Q: How does a small helical binder grip a site where charged side chains lie among hydrophobic ones, across helices and loops? The target is a nucleotidyl transferase of the AbiEii/AbiGii toxin family, from Pseudomonadota.

Target sequence: MRDFFELSAGDQEDLLETAAQTLGRPAYVLEKDIYVVWVLGAIFSAPIGDHITFKGGTSLSKVYRLIDRFSEDLDLTYDVRQMLQRAESEIPESSSQARRWTEEVRKQLPVWIEQIVAPLLGEAITAAGIKLDLEQEGDKLYLHYPPRTPASSYIQPRVLLEFGARSTGEPHARHPVTCDLVEAGLEGVSFPEANLAVMDVARTFWE

Starting minibinder, 79 residues: MRFFLRGMTDEEIEAFYTRELQRLKKRRDELIAFFRQKGLPLDSPEARRALQAVQRQLETVAFNAMFFLEERERRRARQ

In silico complex, binder last:
Amino acid sequence: MRDFFELSAGDQEDLLETAAQTLGRPAYVLEKDIYVVWVLGAIFSAPIGDHITFKGGTSLSKVYRLIDRFSEDLDLTYDVRQMLQRAESEIPESSSQARRWTEEVRKQLPVWIEQIVAPLLGEAITAAGIKLDLEQEGDKLYLHYPPRTPASSYIQPRVLLEFGARSTGEPHARHPVTCDLVEAGLEGVSFPEANLAVMDVARTFWE
Amino acid sequence: MRFFLRGMTDEEIEAFYTRELQRLKKRRDELIAFFRQKGLPLDSPEARRALQAVQRQLETVAFNAMFFLEERERRRARQ
């Protein structure tokens, strides 16, 4: 069994086009999904992954159907107490304290991404031998991949991570996520997998 | 909860959270006073259950307020 990323560029393209025809979905969407699942797997398998939840409040079925999102945004939440180095039991008990915590997060978040997340992903990219270029803009982290399929004018060949920080809540079971193209029944090739912590419904009622 | 807050301005939502935090803190104080007046230790089973329930509600509201503020800042940054 060969890893998808070990295939030649031509074989990657052929595989993606075959899956696209089988599933009736655009190849560029299936390609992006592979990189999305890989990036999520890298984050959630690292030590900081124990303090991150996938933000968005989608049901488990919506989490597994990332392909329906033409948006580039993957919204991740890091435990605010971890970021701000506060006690596990501490909470902002007033709207003025909530506002101060939010302002502190706004200032700390780009630094945390630069010093923790980007190096973590850089090491994972190097260890896996995958071609991904990191670009940080404040609280956003872009991962640019070399497209093997024709991209539409509306979808860039990149994964965008947007981070926030708040309470991640009580521990939840991790949820396995696989690439959508696996449904095409492709043999002899392995694809990325991830094991996500997903924010519960009560904490996502704002979305 | 999304349905409850639909149609409110950002200012109205922030005011809602301010009132809810104040209400829950007052509720916590009232429970503490009640158990002290009864001579019950705050770590007794009855007091602990009631205070933990209010504390959990307070945590939920507090972090939902932060989530709202975070999303508001993200919306303003996209403009």
């Amino acid at each position: 069994m060969r890893d998808f990323f070990e295939l030649s560029a031509g074989d990657q393209e052929d595989l993606l086009e075959t899956a696209a025809q089988t599933l009736g979905r655009p190849a560029y969407v299936l390609e992006k999904d592979i990189y999305v699942v890989w990036v999520l797997g890298a984050i959630f398998s690292a030590p900081i992954g124990d303090h991150i939840t996938f933000k968005g409040g989608t049901s488990l079925s919506k989490v597994y159907r990332l392909i329906d999102r033409f948006s580039e945004d993957l919204d991740l939440t890091y435990d605010v107490r971890q970021m701000l180095q506060r006690a596990e039991s501490e909470i902002p008990e007033s709207s003025s304290q909530a506002r101060r915590w939010t302002e502190e997060v706004r200032k700390q978040l780009p630094v945390w991404i630069e010093q923790i997340v980007a190096p973590l992903l850089g090491e994972a990219i190097t260890a896996a031998g995958i071609k991904l270029d990191l670009e940080q803009e404040g609280d956003k982290l872009y991962l640019h991949y070399p497209p093997r399929t024709p991209a539409s004018s509306y979808i860039q060949p990149r994964v965008l991570l947007e981070f926030g920080a708040r309470s991640t809540g009580e521990p939840h079971a991790r949820h396995p996520v696989t690439c959508d193209l696996v449904e095409a029944g492709l043999e002899g090739v392995s694809f990325p997998e991830a094991n996500l912590a997903v924010m519960d419904v009560a904490r996502t009622f704002w979305e | 909860m999304r349905f409850f807050l639909r149609g409110m301005t950002d200012e109205e939502i922030e005011a809602f959270y301010t009132r809810e935090l104040q209400r829950l803190k007052k509720r916590r104080d009232e429970l503490i006073a009640f158990f002290r007046q009864k001579g019950l230790p705050l770590d007794s089973p009855e007091a602990r259950r009631a205070l933990q329930a209010v504390q959990r509600q307070l945590e939920t509201v507090a972090f939902n307020a932060m989530f709202f503020l975070e999303e508001r800042e993200r919306r303003r940054a996209r403009q």

A: Comparing variants shows what each position prefers. All structures and outcomes here are computed, by predicting each complex and assessing its interface, and none is measured. Each replacement is made in the parent sequence, the best design so far.

Q: What does F63V do in the binder's second helix?

A: F63 sits among the target's V80, R81, I91, P92, W101 and S167. With valine, the design underperforms in silico. No reliable pose emerges, probably because valine is too short to span this patch.

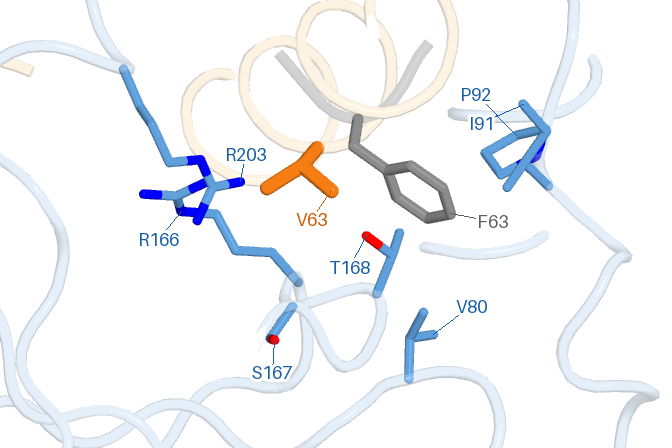
F63V, with the old side chain gray, the new one orange and target residues blue, including V80, I91, P92 and S167. Only one of the repeated predictions is pictured each time, with dashes for its possible hydrogen bonds; a bond that most other predictions lack is treated as absent in the text.

Q: And E14T, in the first helix?

A: E14 forms a salt bridge with the target's R99. The variant is less likely to bind, by the model, and its placement is uncertain. Threonine presumably lacks the charge and reach to hold that arginine.

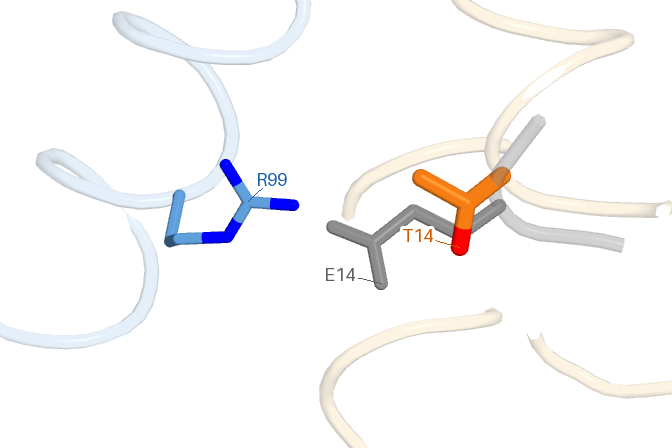
E14T beside target R99.

Q: What about F63L?

A: This replaces the same ring, beside target V80, I91 and P92. The modelled interface deteriorates, with no dependable pose. Since neither leucine nor valine substitutes, the patch seems to need the ring's size or flat shape as well as its hydrophobicity.

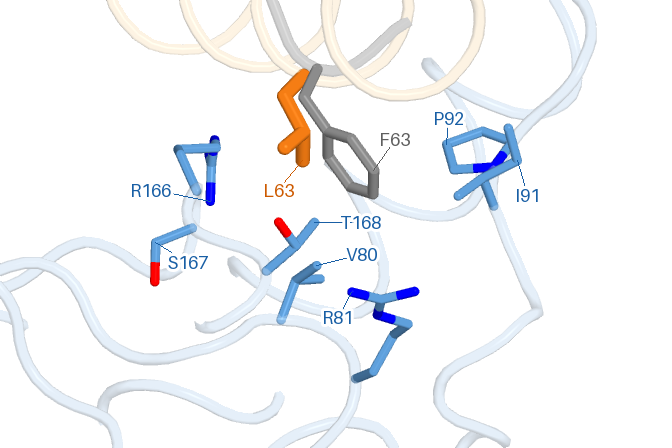
F63L with target V80, R81, I91 and P92.

Q: How does F67P fare?

A: F67, in the second helix, touches the target's R166 and E207. Proline is inferior by the score. The binder cannot be placed reliably, perhaps because proline, lacking a backbone amide hydrogen, disrupts the helix.

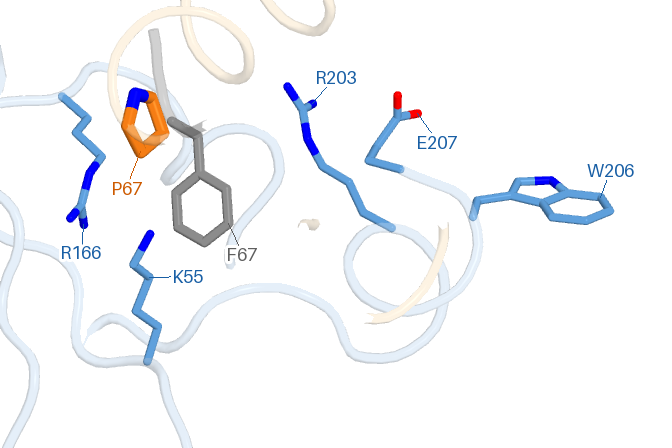
F67P with target R166, W206 and E207.

Q: What happens with N64M, on the same helix?

A: N64 rests against the target's F205. Methionine underperforms in silico, so the starting design remains the parent sequence. There is no trustworthy pose, and the contacts do not explain the result.

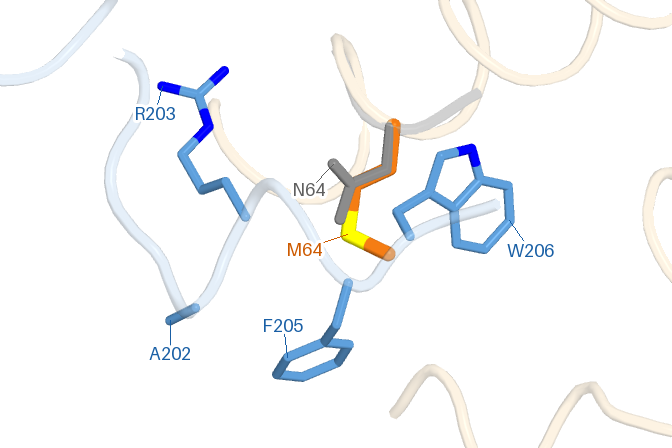
N64M near target F205 and W206.

Q: And L21F, in the first helix?

A: L21 touches the target's S94. The modelled interface improves, and L21F is carried forward. Phenylalanine lies across target E93, S94 and S95, suggesting that its broad face covers more of this stretch. Even polar residues offer backbone and carbon atoms for a ring to rest on.

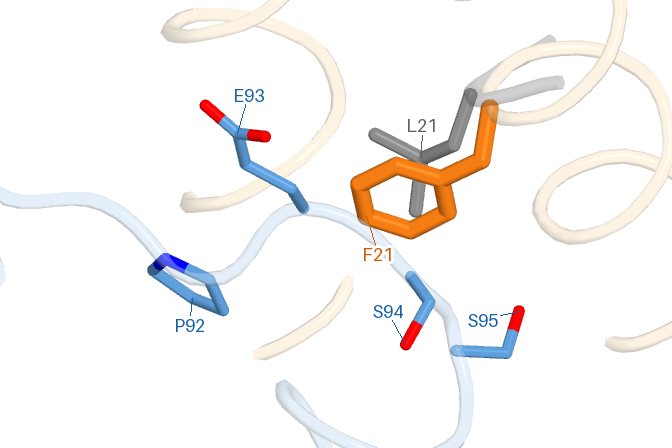
L21F with target P92, E93, S94 and S95.

Q: What does F67D do?

A: In the current parent sequence, F67 contacts the target's R166 and W206. With aspartate the design is more likely to bind, by the model, and the replacement stays. D67 forms a salt bridge with R166, despite the like charge of target E207 nearby. The binder's E70 also pairs with R166, while its M66 gains contact and a backbone hydrogen bond with that arginine. This network probably outweighs the lost ring, which suggests that proline's problem lies with the backbone.

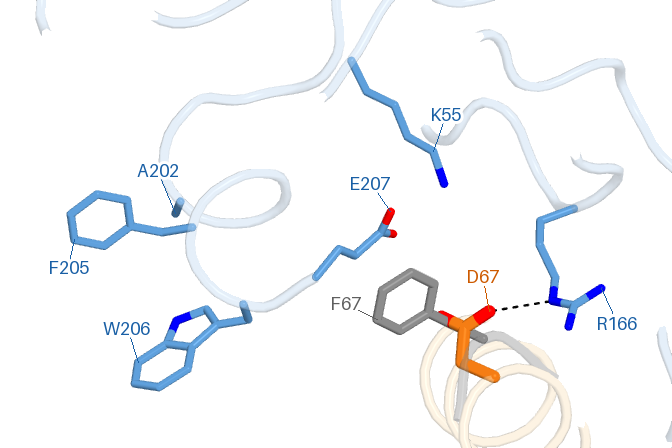
F67D with target K55, R166, W206 and E207.

Q: What comes of the round with L69F?

A: L69, in the second helix, meets A98 and R99 on a target helix. Phenylalanine is superior by the score and joins the parent sequence. It keeps both contacts and adds target S95 and T102. The wider coverage apparently offsets contacts lost between binder R2 and target W206, and between binder F63 and target P92.

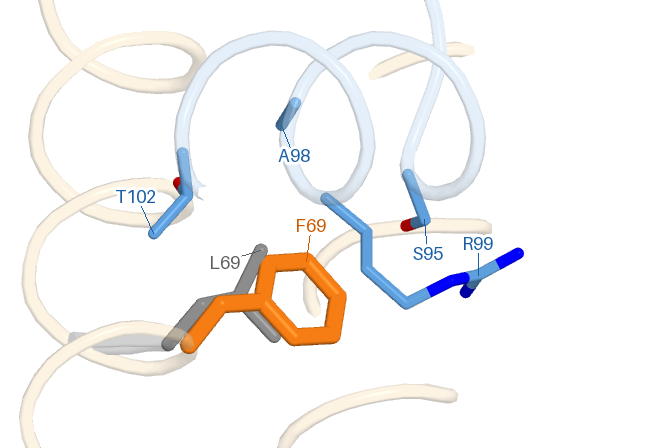
L69F with target S95, A98, R99 and T102.

Q: And M66E, a helical turn away?

A: M66 nestles against the target's P92, A98, W101 and R166. The modelled interface deteriorates sharply, leaving no credible pose. The likely cause is the cost of burying a charge in a largely hydrophobic spot, even with an arginine nearby.

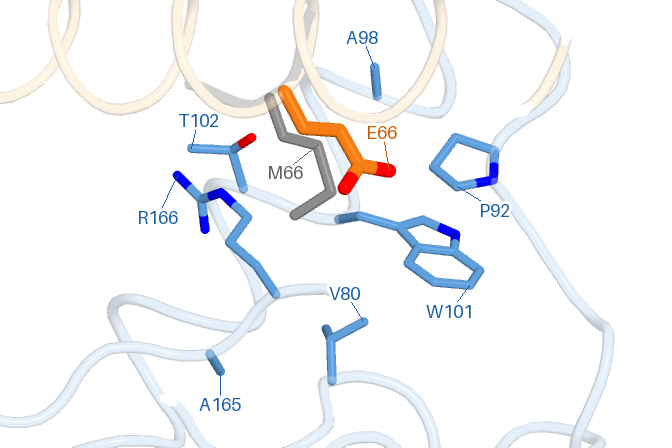
M66E, with the variant laid onto the earlier design's pose, among target P92, A98, W101 and R166.

Q: How about E59V, also in the second helix?

A: E59 makes a salt bridge to the target's R81, hydrogen-bonds to S167 and touches I91. Valine underperforms in silico. Of those partners only I91 remains, and binder M66 loses its side contact with target R166. The glutamate's polar interactions appear to matter.

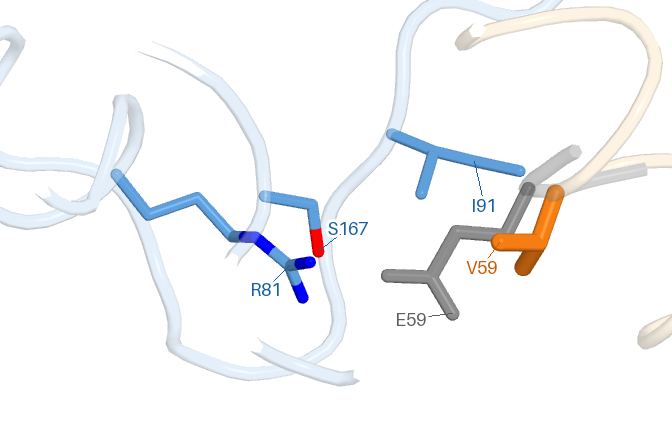
E59V with target R81, I91 and S167.

Q: What does F21Q do?

A: F21 now covers the target from P92 through S95. The variant is far less likely to bind, by the model. Glutamine touches S94 and hydrogen-bonds to the backbone of P92 and S95, and binder K25 gains a salt bridge with target E93. These bonds probably repay too little for the missing ring, since polar groups must give up water to form them.

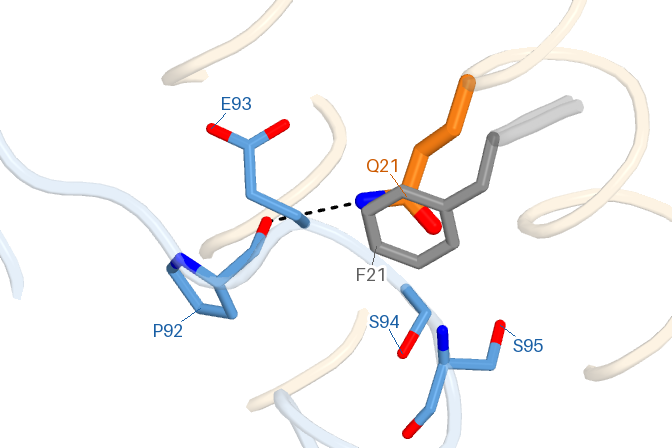
F21Q with target P92, E93, S94 and S95.

Q: And F21V?

A: It removes the same ring from target P92 through S95, and is far inferior by the score. Valine reaches only E93. The binder also loses the backbone hydrogen bond between its T18 and target S95, and the salt bridge between its E70 and target R166. Taken with leucine and glutamine, this points to a need for a broad nonpolar surface.

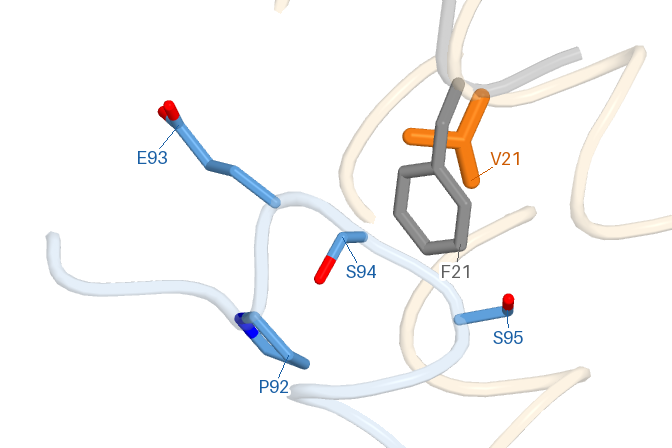
F21V with target P92, E93, S94 and S95.

Q: What about A62L, in the second helix?

A: A62 sits against the target's P92. Leucine underperforms heavily in silico. No settled pose is predicted, plausibly because the helix approaches too closely here to admit a larger side chain.

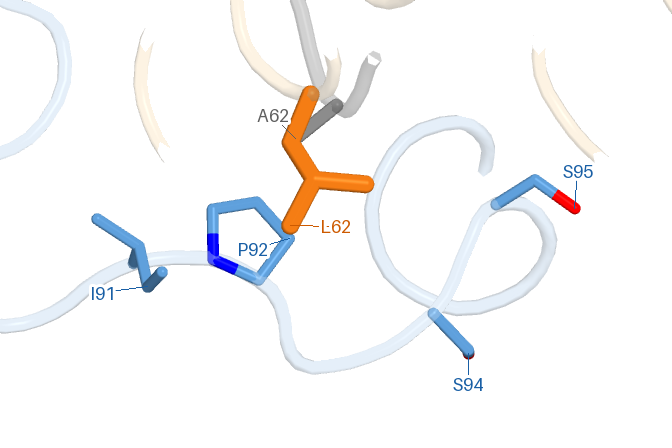
A62L with target I91, P92, S94 and S95.

Q: How does E70Q fare, further along that helix?

A: E70 has a salt bridge with the target's R166. The modelled interface deteriorates. Glutamine instead touches target T102 and hydrogen-bonds to the backbone of A165, while binder M66 no longer rests against R166. Since the two side chains are similar in size, the lost charge is the likely cause.

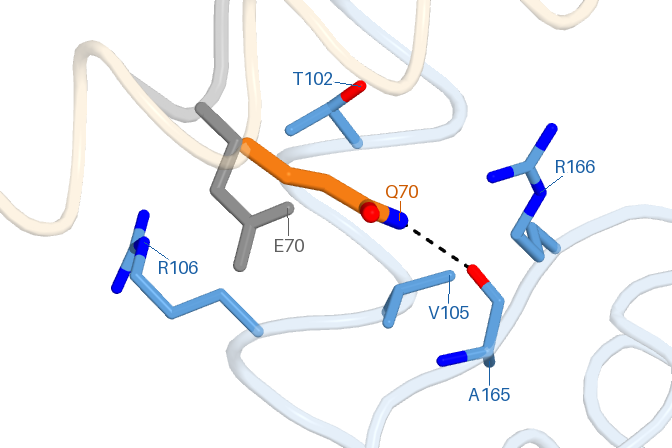
E70Q with target T102, A165 and R166.

Q: And F69P?

A: F69 covers the target's S95, A98, R99 and T102. By the model, the variant is much less likely to bind. Proline keeps no consistent contact, and binder T18 loses its hydrogen bonds to target S95. Losing the ring and straining the helix may both contribute.

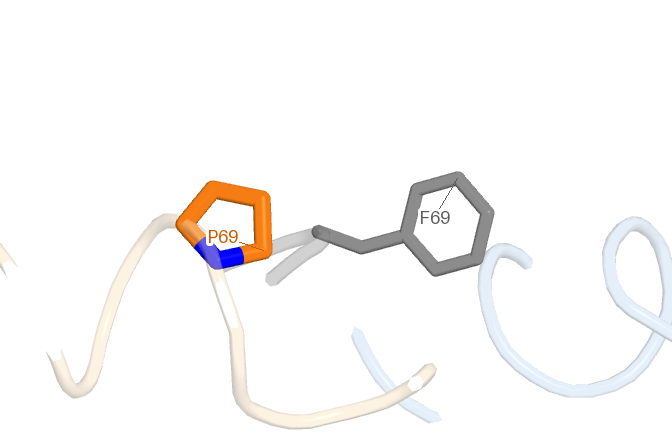
F69P, with the old binder laid onto the new pose and no target residue close enough to draw.

Q: Which design ranks best overall?

A: The one carrying L21F, F67D and L69F, which far outperforms the start in silico and has a confidently predicted interface.

Its sequence: MRFFLRGMTDEEIEAFYTREFQRLKKRRDELIAFFRQKGLPLDSPEARRALQAVQRQLETVAFNAMDFFEERERRRARQ

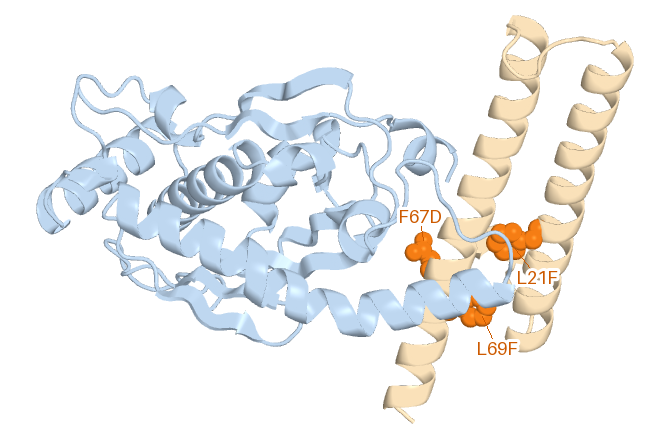
The whole final complex, target pale blue and binder pale orange, with side chains that differ from the start as orange spheres.

Q: What does this target want from a binder?

A: The predictions favor aromatic rings at three binder positions: F21 over target P92 through S95, F63 beside target V80 and I91, and F69 along the target helix from S95 to T102. Between them, they favor a small A62 against target P92 and a nonpolar M66 near target W101.

Around this core, they favor acidic side chains facing the target's arginines: E14 for R99, E59 for R81, and both D67 and E70 for R166. They disfavor neutralizing binder positions 14, 59 or 70, shrinking the rings, adding bulk at 62, placing methionine at 64 or glutamate at 66, and putting proline at 67 or 69 in the second helix.